The binder covers a mostly helical patch of a RusA-family endodeoxyribonuclease from Campylobacter. The patch has a hydrophobic middle, lysines at both ends and loops along its border.

Target sequence: MKLVYVLRLENLTYNPVPYKRTTQRQKWVDKGYKKYLAFKELLRWQFKAQNKAEPRLSGRYHVSIVATYKDKTHGDTDNIAKGVNDALFSDDKLVSGDYDFRYGKFGGLEVKIYKVE

Starting design, an 81-residue minibinder: NKKKKKKKIKKILKKAIKALRKGVDSGDGYAAYSPIAKLLYWYIAALADDDDDLEDILAQAMKQAEKIIKEMKKKKKEKKQ

In silico complex, binder last:
């Protein structure tokens, strides 16, 4: 595996935002879903800024994720990886990964993307 | 102090829009991406804090940023033709 991209979000005043799905009726009023969509767009624009590449990666990748939480109010952590994969990859069925977390003064997210082949 | 916070954030948004315009004028599309990400950082913070006034301010700034990005994409298309 070869490291090809790194995406870092630092100094967030909030926790990393996990993947969220909502019903069609609730999406207009659901602030949690708005927050997820905005975070998804943040990942995509930061990827473009930091890597000068389009965030629609195709092919086989391995993704190592470290989330930094500023407090223990975060929900299930498994959906962080799903949100990252939804934001950055065109076919997330080809993406393997590992996920870890820690606590710190600020929220953050480190995403290391390895090309498998 | 809400009033001071809003004034500080409006200054930050002005700087981000200027940086976006400068990136667009330079012809380097990637130079524009960091200001957009900065707007999104603040927008997510406003949603997390449940601050409706700040959310509205940031939504307006994001609309302005979208207009500038559309101008950039249109300009790029005309140049290629």
């Amino acid at each position: 595996m070869k490291l090809v991209y790194v995406l870092r979000l630092e100094n967030l005043t909030y926790n990393p935002v996990p993947y969220k799905r909502t019903t069609q009726r609730q999406k207009w009023v659901d602030k949690g879903y708005k927050k997820y969509l905005a975070f998804k767009e943040l990942l995509r624009w930061q990827f473009k800024a930091q890597n000068k590449a389009e965030p629609r990666l195709s092919g086989r990748y391995h993704v190592s994720i470290v989330a930094t939480y500023k407090d223990k109010t975060h929900g299930d952590t498994d959906n962080i990886a799903k949100g990252v994969n939804d934001a950055l990859f065109s076919d997330d069925k080809l993406v393997s990964g590992d996920y870890d977390f820690r606590y710190g003064k600020f929220g953050g997210l480190e995403v290391k993307i390895y090309k498998v082949e | 102090n809400k009033k001071k916070k809003k004034k500080k954030i409006k200054k930050i948004l002005k700087k981000a829009i200027k940086a976006l315009r400068k990136g667009v004028d330079s012809g380097d599309g990637y130079a524009a991406y960091s200001p957009i990400a900065k707007l999104l950082y603040w927008y997510i913070a406003a949603l997390a804090d449940d601050d409706d006034d700040l959310e509205d301010i940031l939504a307006q700034a994001m609309k302005q940023a979208e207009k500038i990005i559309k101008e950039m994409k249109k300009k790029k298309k005309e140049k290629k033709q």

All structures and binding effects described here are computed, not measured.

At the start, binder helix 2 lies across target Y14, A38, F39, L42 and W45, while binder D50, D52 and E55 form salt bridges at the end bearing target K31 and K34. Each variant is made from, and compared with, the working design, meaning the best so far.

## Variant 1: A37K/E55M

Owing to A37K/E55M, the complex is predicted to weaken greatly. Binder A37 originally rests against target Q46, and binder E55 pairs with target K31 and K34. The variant has no reliable placement, so the causes are inferred: lysine may crowd a tight site, and methionine cannot form salt bridges. Neither change is kept.

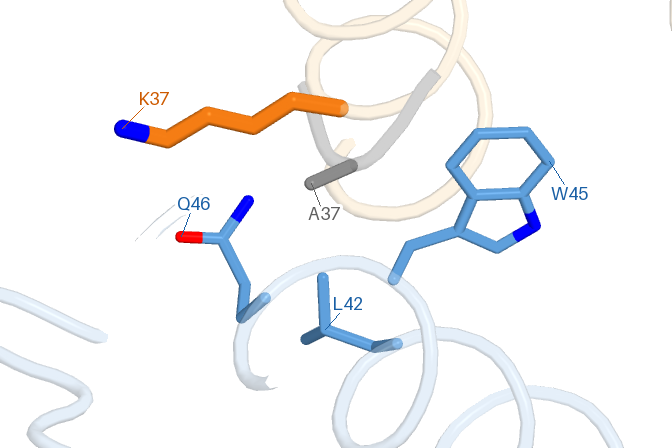
A37K near target L42, W45 and Q46, with the old side chain gray, the new one orange and target residues blue. Here and below, any dashes link polar atoms that lie close in one sampled model; some don't hold up in repeat predictions, and the text doesn't count them.

## Variant 2: L40F/I44F/E55A

With L40F/I44F/E55A, the binder is expected to grip the target less well. Binder L40 and I44 sit against the hydrophobic middle, both touching target L42. Two rigid rings may fit poorly there, and alanine removes the charge facing the target lysines, but the new contacts are too uncertain to tell. The starting design stays.

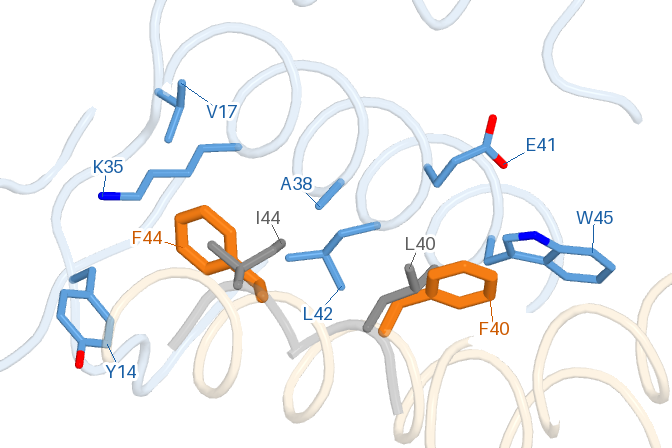
I44F and L40F among target Y14, A38, L42 and W45.

## Variant 3: I36V/Y41L/Y43P

Relative to the working design, I36V/Y41L/Y43P makes a much poorer predicted binder and is dropped. The original side chains touch target W45, L42 and A38, respectively. No dependable model of the new complex emerges. Proline probably disrupts the main binding helix, though its effect cannot be separated from the other changes.

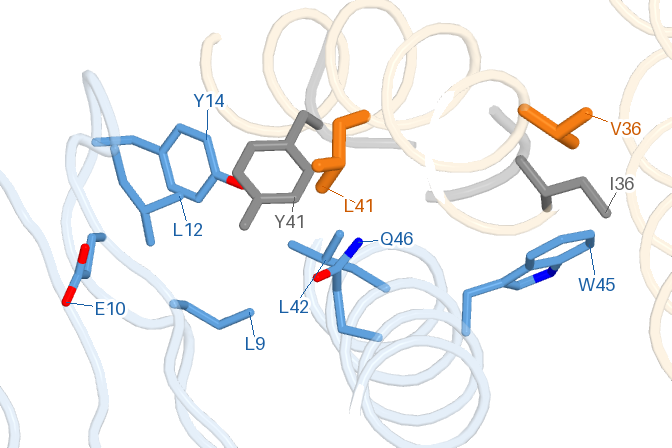
Y41L and I36V beside target L12, L42, W45 and Q46.

## Variant 4: Y30Q/A45W

Predicted affinity for Y30Q/A45W falls sharply, so the starting design remains. Binder Y30 hydrogen-bonds to the backbone of target K52, and binder A45 lies against target Y14. Glutamine may not reproduce the tyrosine's reach, and tryptophan may be too large, although where this variant sits is unclear.

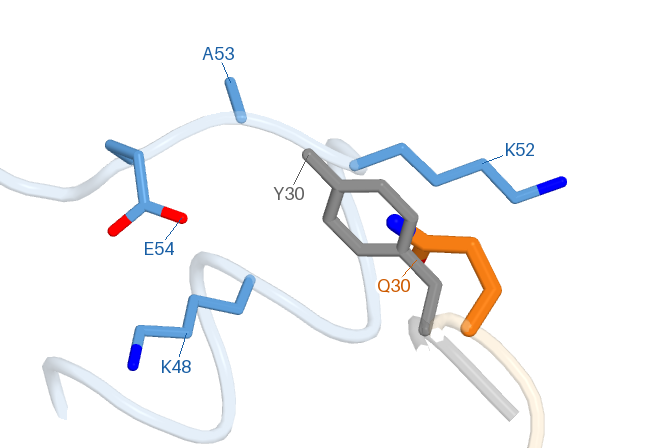
Y30Q near target K48, K52 and A53.

## Variant 5: L40V/Y41H

Owing to L40V/Y41H, the modelled complex strengthens greatly. Binder V40 keeps the leucine's contacts with target E41 and L42 but no longer reaches W45. Binder H41 still touches target L12, gives up L42 and the hydrogen bond to Q46, and instead packs against and hydrogen-bonds to target Y14.

The smaller side chains may let the helix seat more comfortably, with histidine securing the target loop. Neither change is tested alone, and both enter the working design.

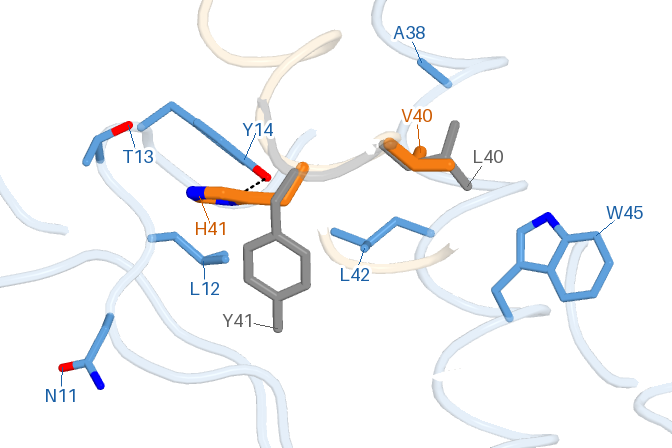
Y41H and L40V with target L12, Y14, L42 and W45.

## Variant 6: Y33D/I44M

With Y33D/I44M, the predicted grip is far worse, and the pair is discarded. Binder Y33 covers target W45, K48 and A49, while binder I44 nestles among target Y14, K35, A38, F39 and L42. The new arrangement is unresolved. Plausibly, aspartate puts charge where a ring gave packing, and flexible methionine fills its site less snugly.

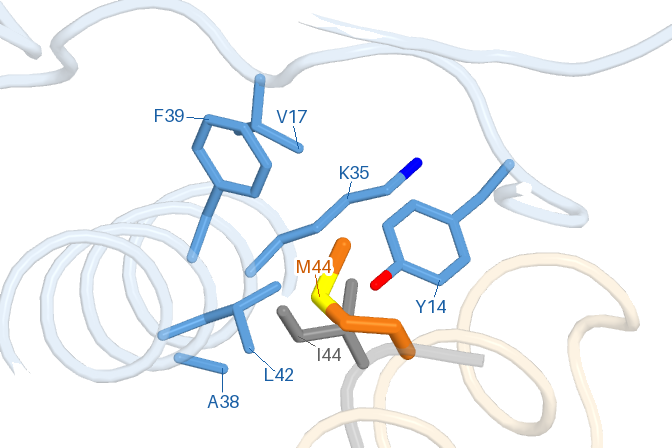
I44M surrounded by target Y14, A38, F39 and L42.

## Variant 7: A48V

A48V gives a binder predicted to be about equivalent to the working design. Valine turns glancing contacts with target Y14 and K35 into proper packing, and binder Y30 gains a hydrogen bond to the backbone of target K52. Binder I44, however, loses target K35, which may offset the gains. Alanine stays.

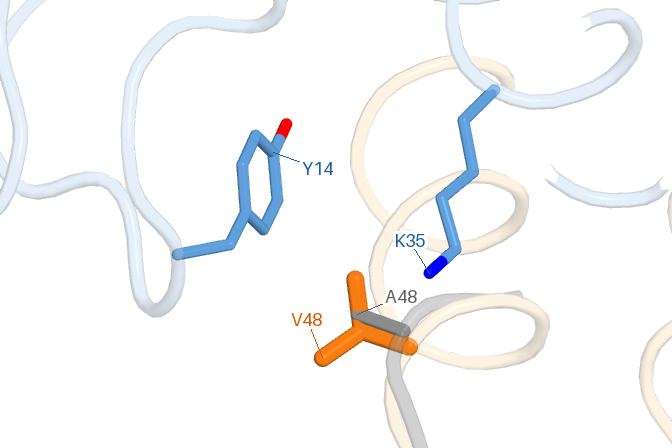
A48V next to target Y14 and K35.

## Variant 8: Y30W/S34Y/I36Y

Predicted affinity for Y30W/S34Y/I36Y goes down. Binder W30 trades target A49 for K48, binder Y34 settles against target A49, and binder Y36 adds a hydrogen bond to target E41. Elsewhere, binder I44 loses target K35, binder E55 loses its salt bridge to target K34, and binder K73 nears the like-charged target K48. The added bulk may shift the binder at the expense of existing contacts. The changes are dropped.

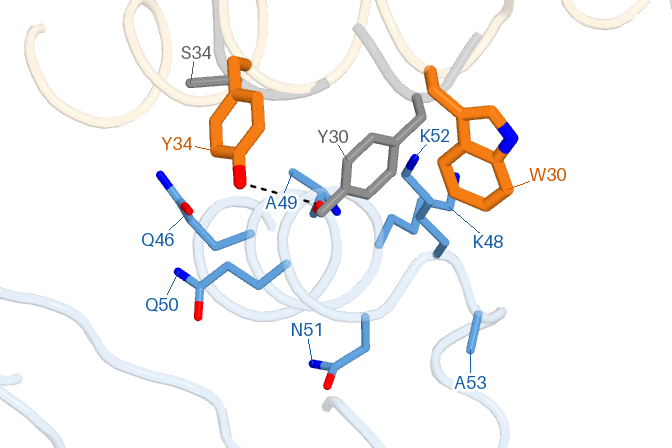
Y30W and S34Y near target K48, A49 and K52.

## Variant 9: K4E

After K4E, the complex is predicted to hold about as before. Neither side chain at this position in binder helix 1 makes lasting contact with the target, which probably explains why reversing the charge matters little. Lysine is retained.

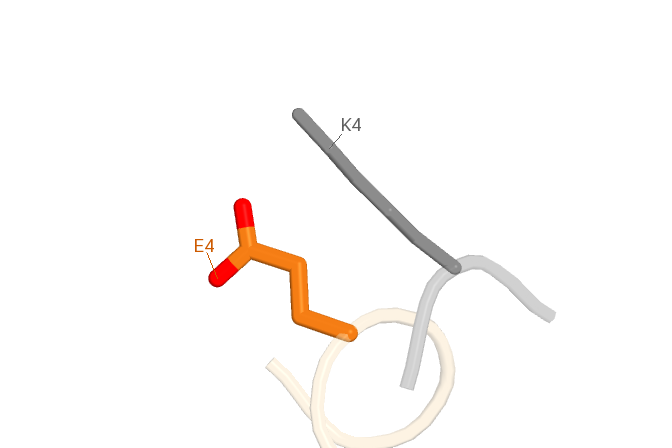
K4E, with no target residue close enough to draw.

## Variant 10: Y30R/A37L/Y43A

With Y30R/A37L/Y43A, the binder is expected to grip far less well, and the working design stands. The changes remove rings that rest on target K52 and A38 and enlarge the side chain facing target Q46. Lost packing and crowding are both plausible, but there is no trustworthy bound structure to distinguish them.

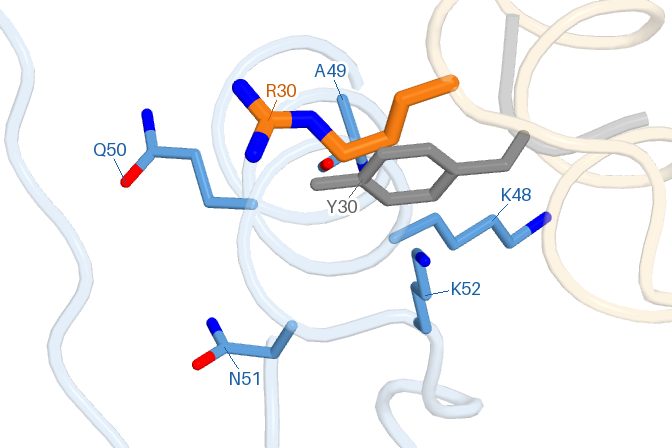
Y30R laid onto the earlier design's pose, near target K48, A49 and K52.

## Variant 11: A37R/D50E/I69L

Relative to the working design, A37R/D50E/I69L makes a far poorer binder in the predictions. Binder R37 still touches target Q46, but binder E50 lacks the aspartate's salt bridge to target K31, and binder L69 loses a faint contact with target W45. The centre also rearranges: binder V40, H41 and I44 lose target E41, L12 and L42, respectively, while the histidine picks up target L42. Arginine may be displacing the helix. Nothing is carried forward.

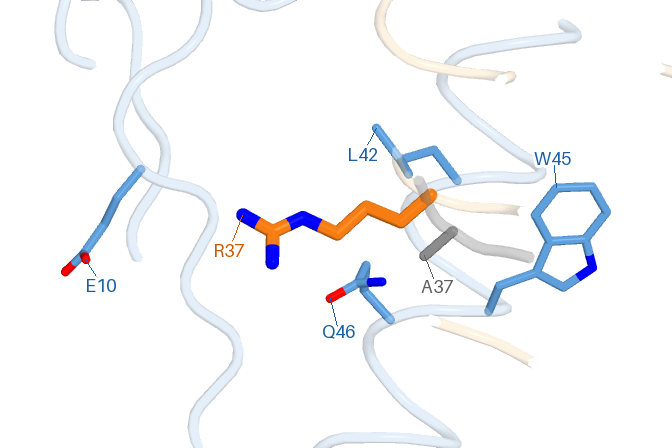
A37R beside target L42, W45 and Q46.

## Variant 12: E66K

Predicted affinity for E66K goes up. The glutamate in binder helix 3 has no stable target partner, whereas lysine forms a salt bridge with target E41. That pairing likely explains the gain, even though binder K73 comes close to the similarly positive target K48. E66K joins the working design.

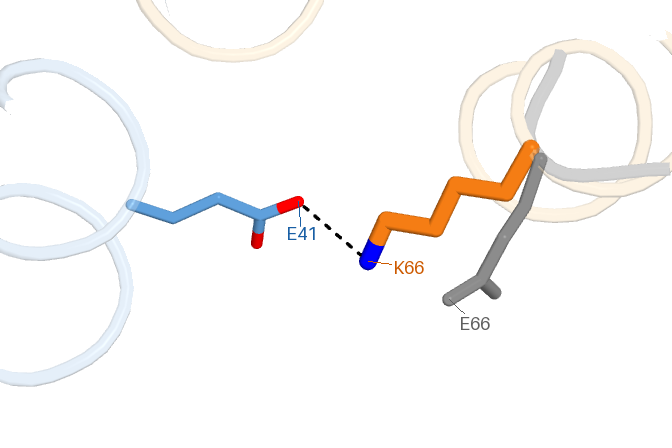
E66K and target E41.

## Variant 13: G23A/D28N/K77A

Owing to G23A/D28N/K77A, the computed complex strengthens, and all three changes are kept. Binder D28 only grazes target K52, and none of the new residues makes steady contact, so the contacts do not explain the gain. Replacing glycine with alanine could stabilize binder helix 1, but this is untested.

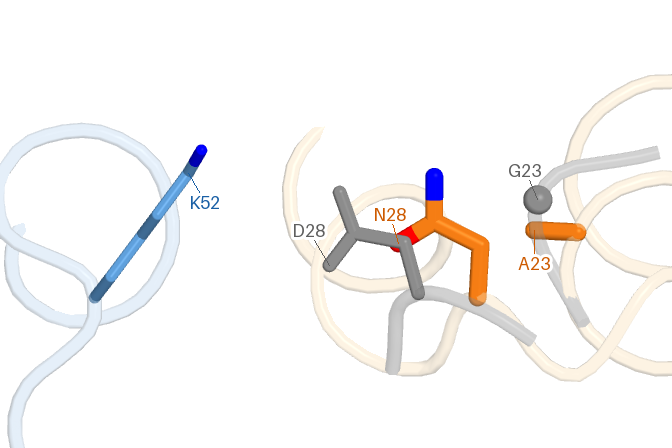
D28N and G23A, with target K52.

## Variant 14: A37G/M62R/I68L

With A37G/M62R/I68L, the modelled grip is much worse. Binder G37 merely brushes target L42, W45 and Q46, where alanine packed against Q46. Binder R62 gains a salt bridge to target E41, and binder position 68 stays out of contact. Glycine may cost more in packing and helix stability than the bridge returns. The variant is set aside.

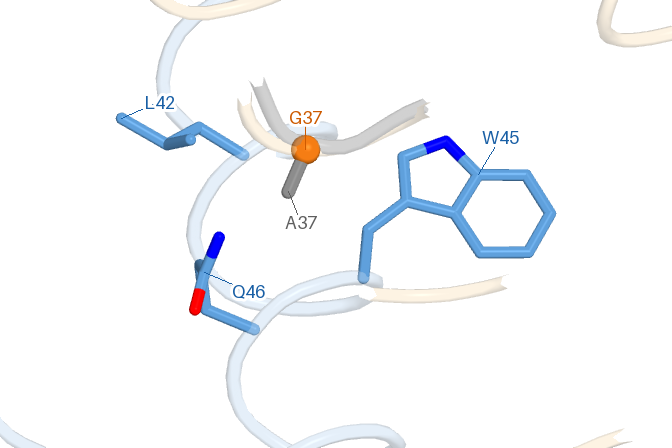
A37G facing target L42, W45 and Q46.

## Variant 15: Y30D/A37K/E55F

Y30D/A37K/E55F yields a much poorer predicted binder than the working design and is not kept. It removes the ring on target K52 and the acid paired with target K31 and K34, and again puts lysine opposite target Q46. Any of these could contribute, and the binder cannot be placed with confidence.

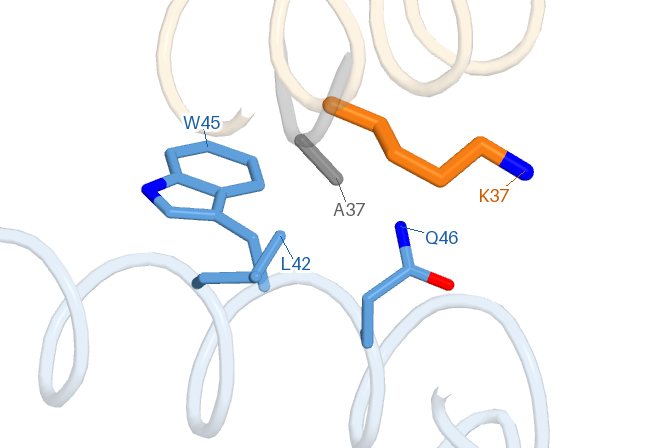
A37K alongside target L42, W45 and Q46.

## Variant 16: E78R

Predicted affinity for E78R stays about the same. This position in binder helix 3 has no persistent target contact before or after, and a new contact between binder L47 and target K31 brings no evident benefit. Glutamate stays.

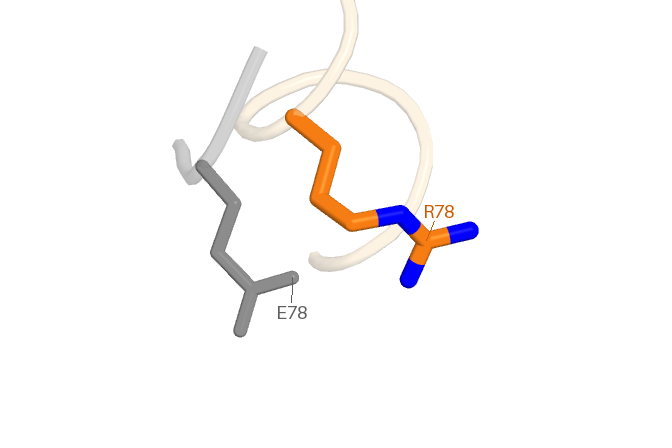
E78R, with no target residue near enough to show.

## What this target wants

The best design carries G23A/D28N/L40V/Y41H/E66K/K77A. It is predicted to bind far better than the start, with a confidently modelled interface.

Final sequence: NKKKKKKKIKKILKKAIKALRKAVDSGNGYAAYSPIAKLVHWYIAALADDDDDLEDILAQAMKQAKKIIKEMKKKKAEKKQ

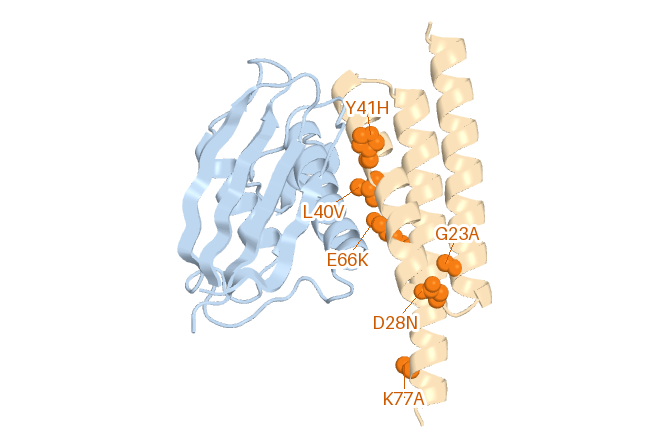
The final complex, with the target pale blue, the binder pale orange and side chains that differ from the start as orange spheres.

The predictions favor an unbroken helix with modest side chains at its centre: binder V40 against target E41 and L42, binder H41 hydrogen-bonded to target Y14, and binder I44 in the hydrophobic middle. Around them, binder Y33, I36 and I69 cover target W45, while binder Y30, Y43 and L47 rest on target K52, A38 and K34/K35, respectively. Alanine appears to suit binder positions 37 and 45. Every replacement there, including the smaller glycine at 37, fares far worse, though always alongside other changes.

At the edges, the predictions favor complementary charge: acids at binder 52 and 55 facing the target's K31/K34 pair, and lysine at binder 66 facing target E41, the only gain traced to a single change. They argue against adding bulky rings, stripping the flanking tyrosines, or placing proline or glycine mid-helix, with the caution that these lessons come from combined changes. Charge reversals at binder positions 4 and 78 make little predicted difference.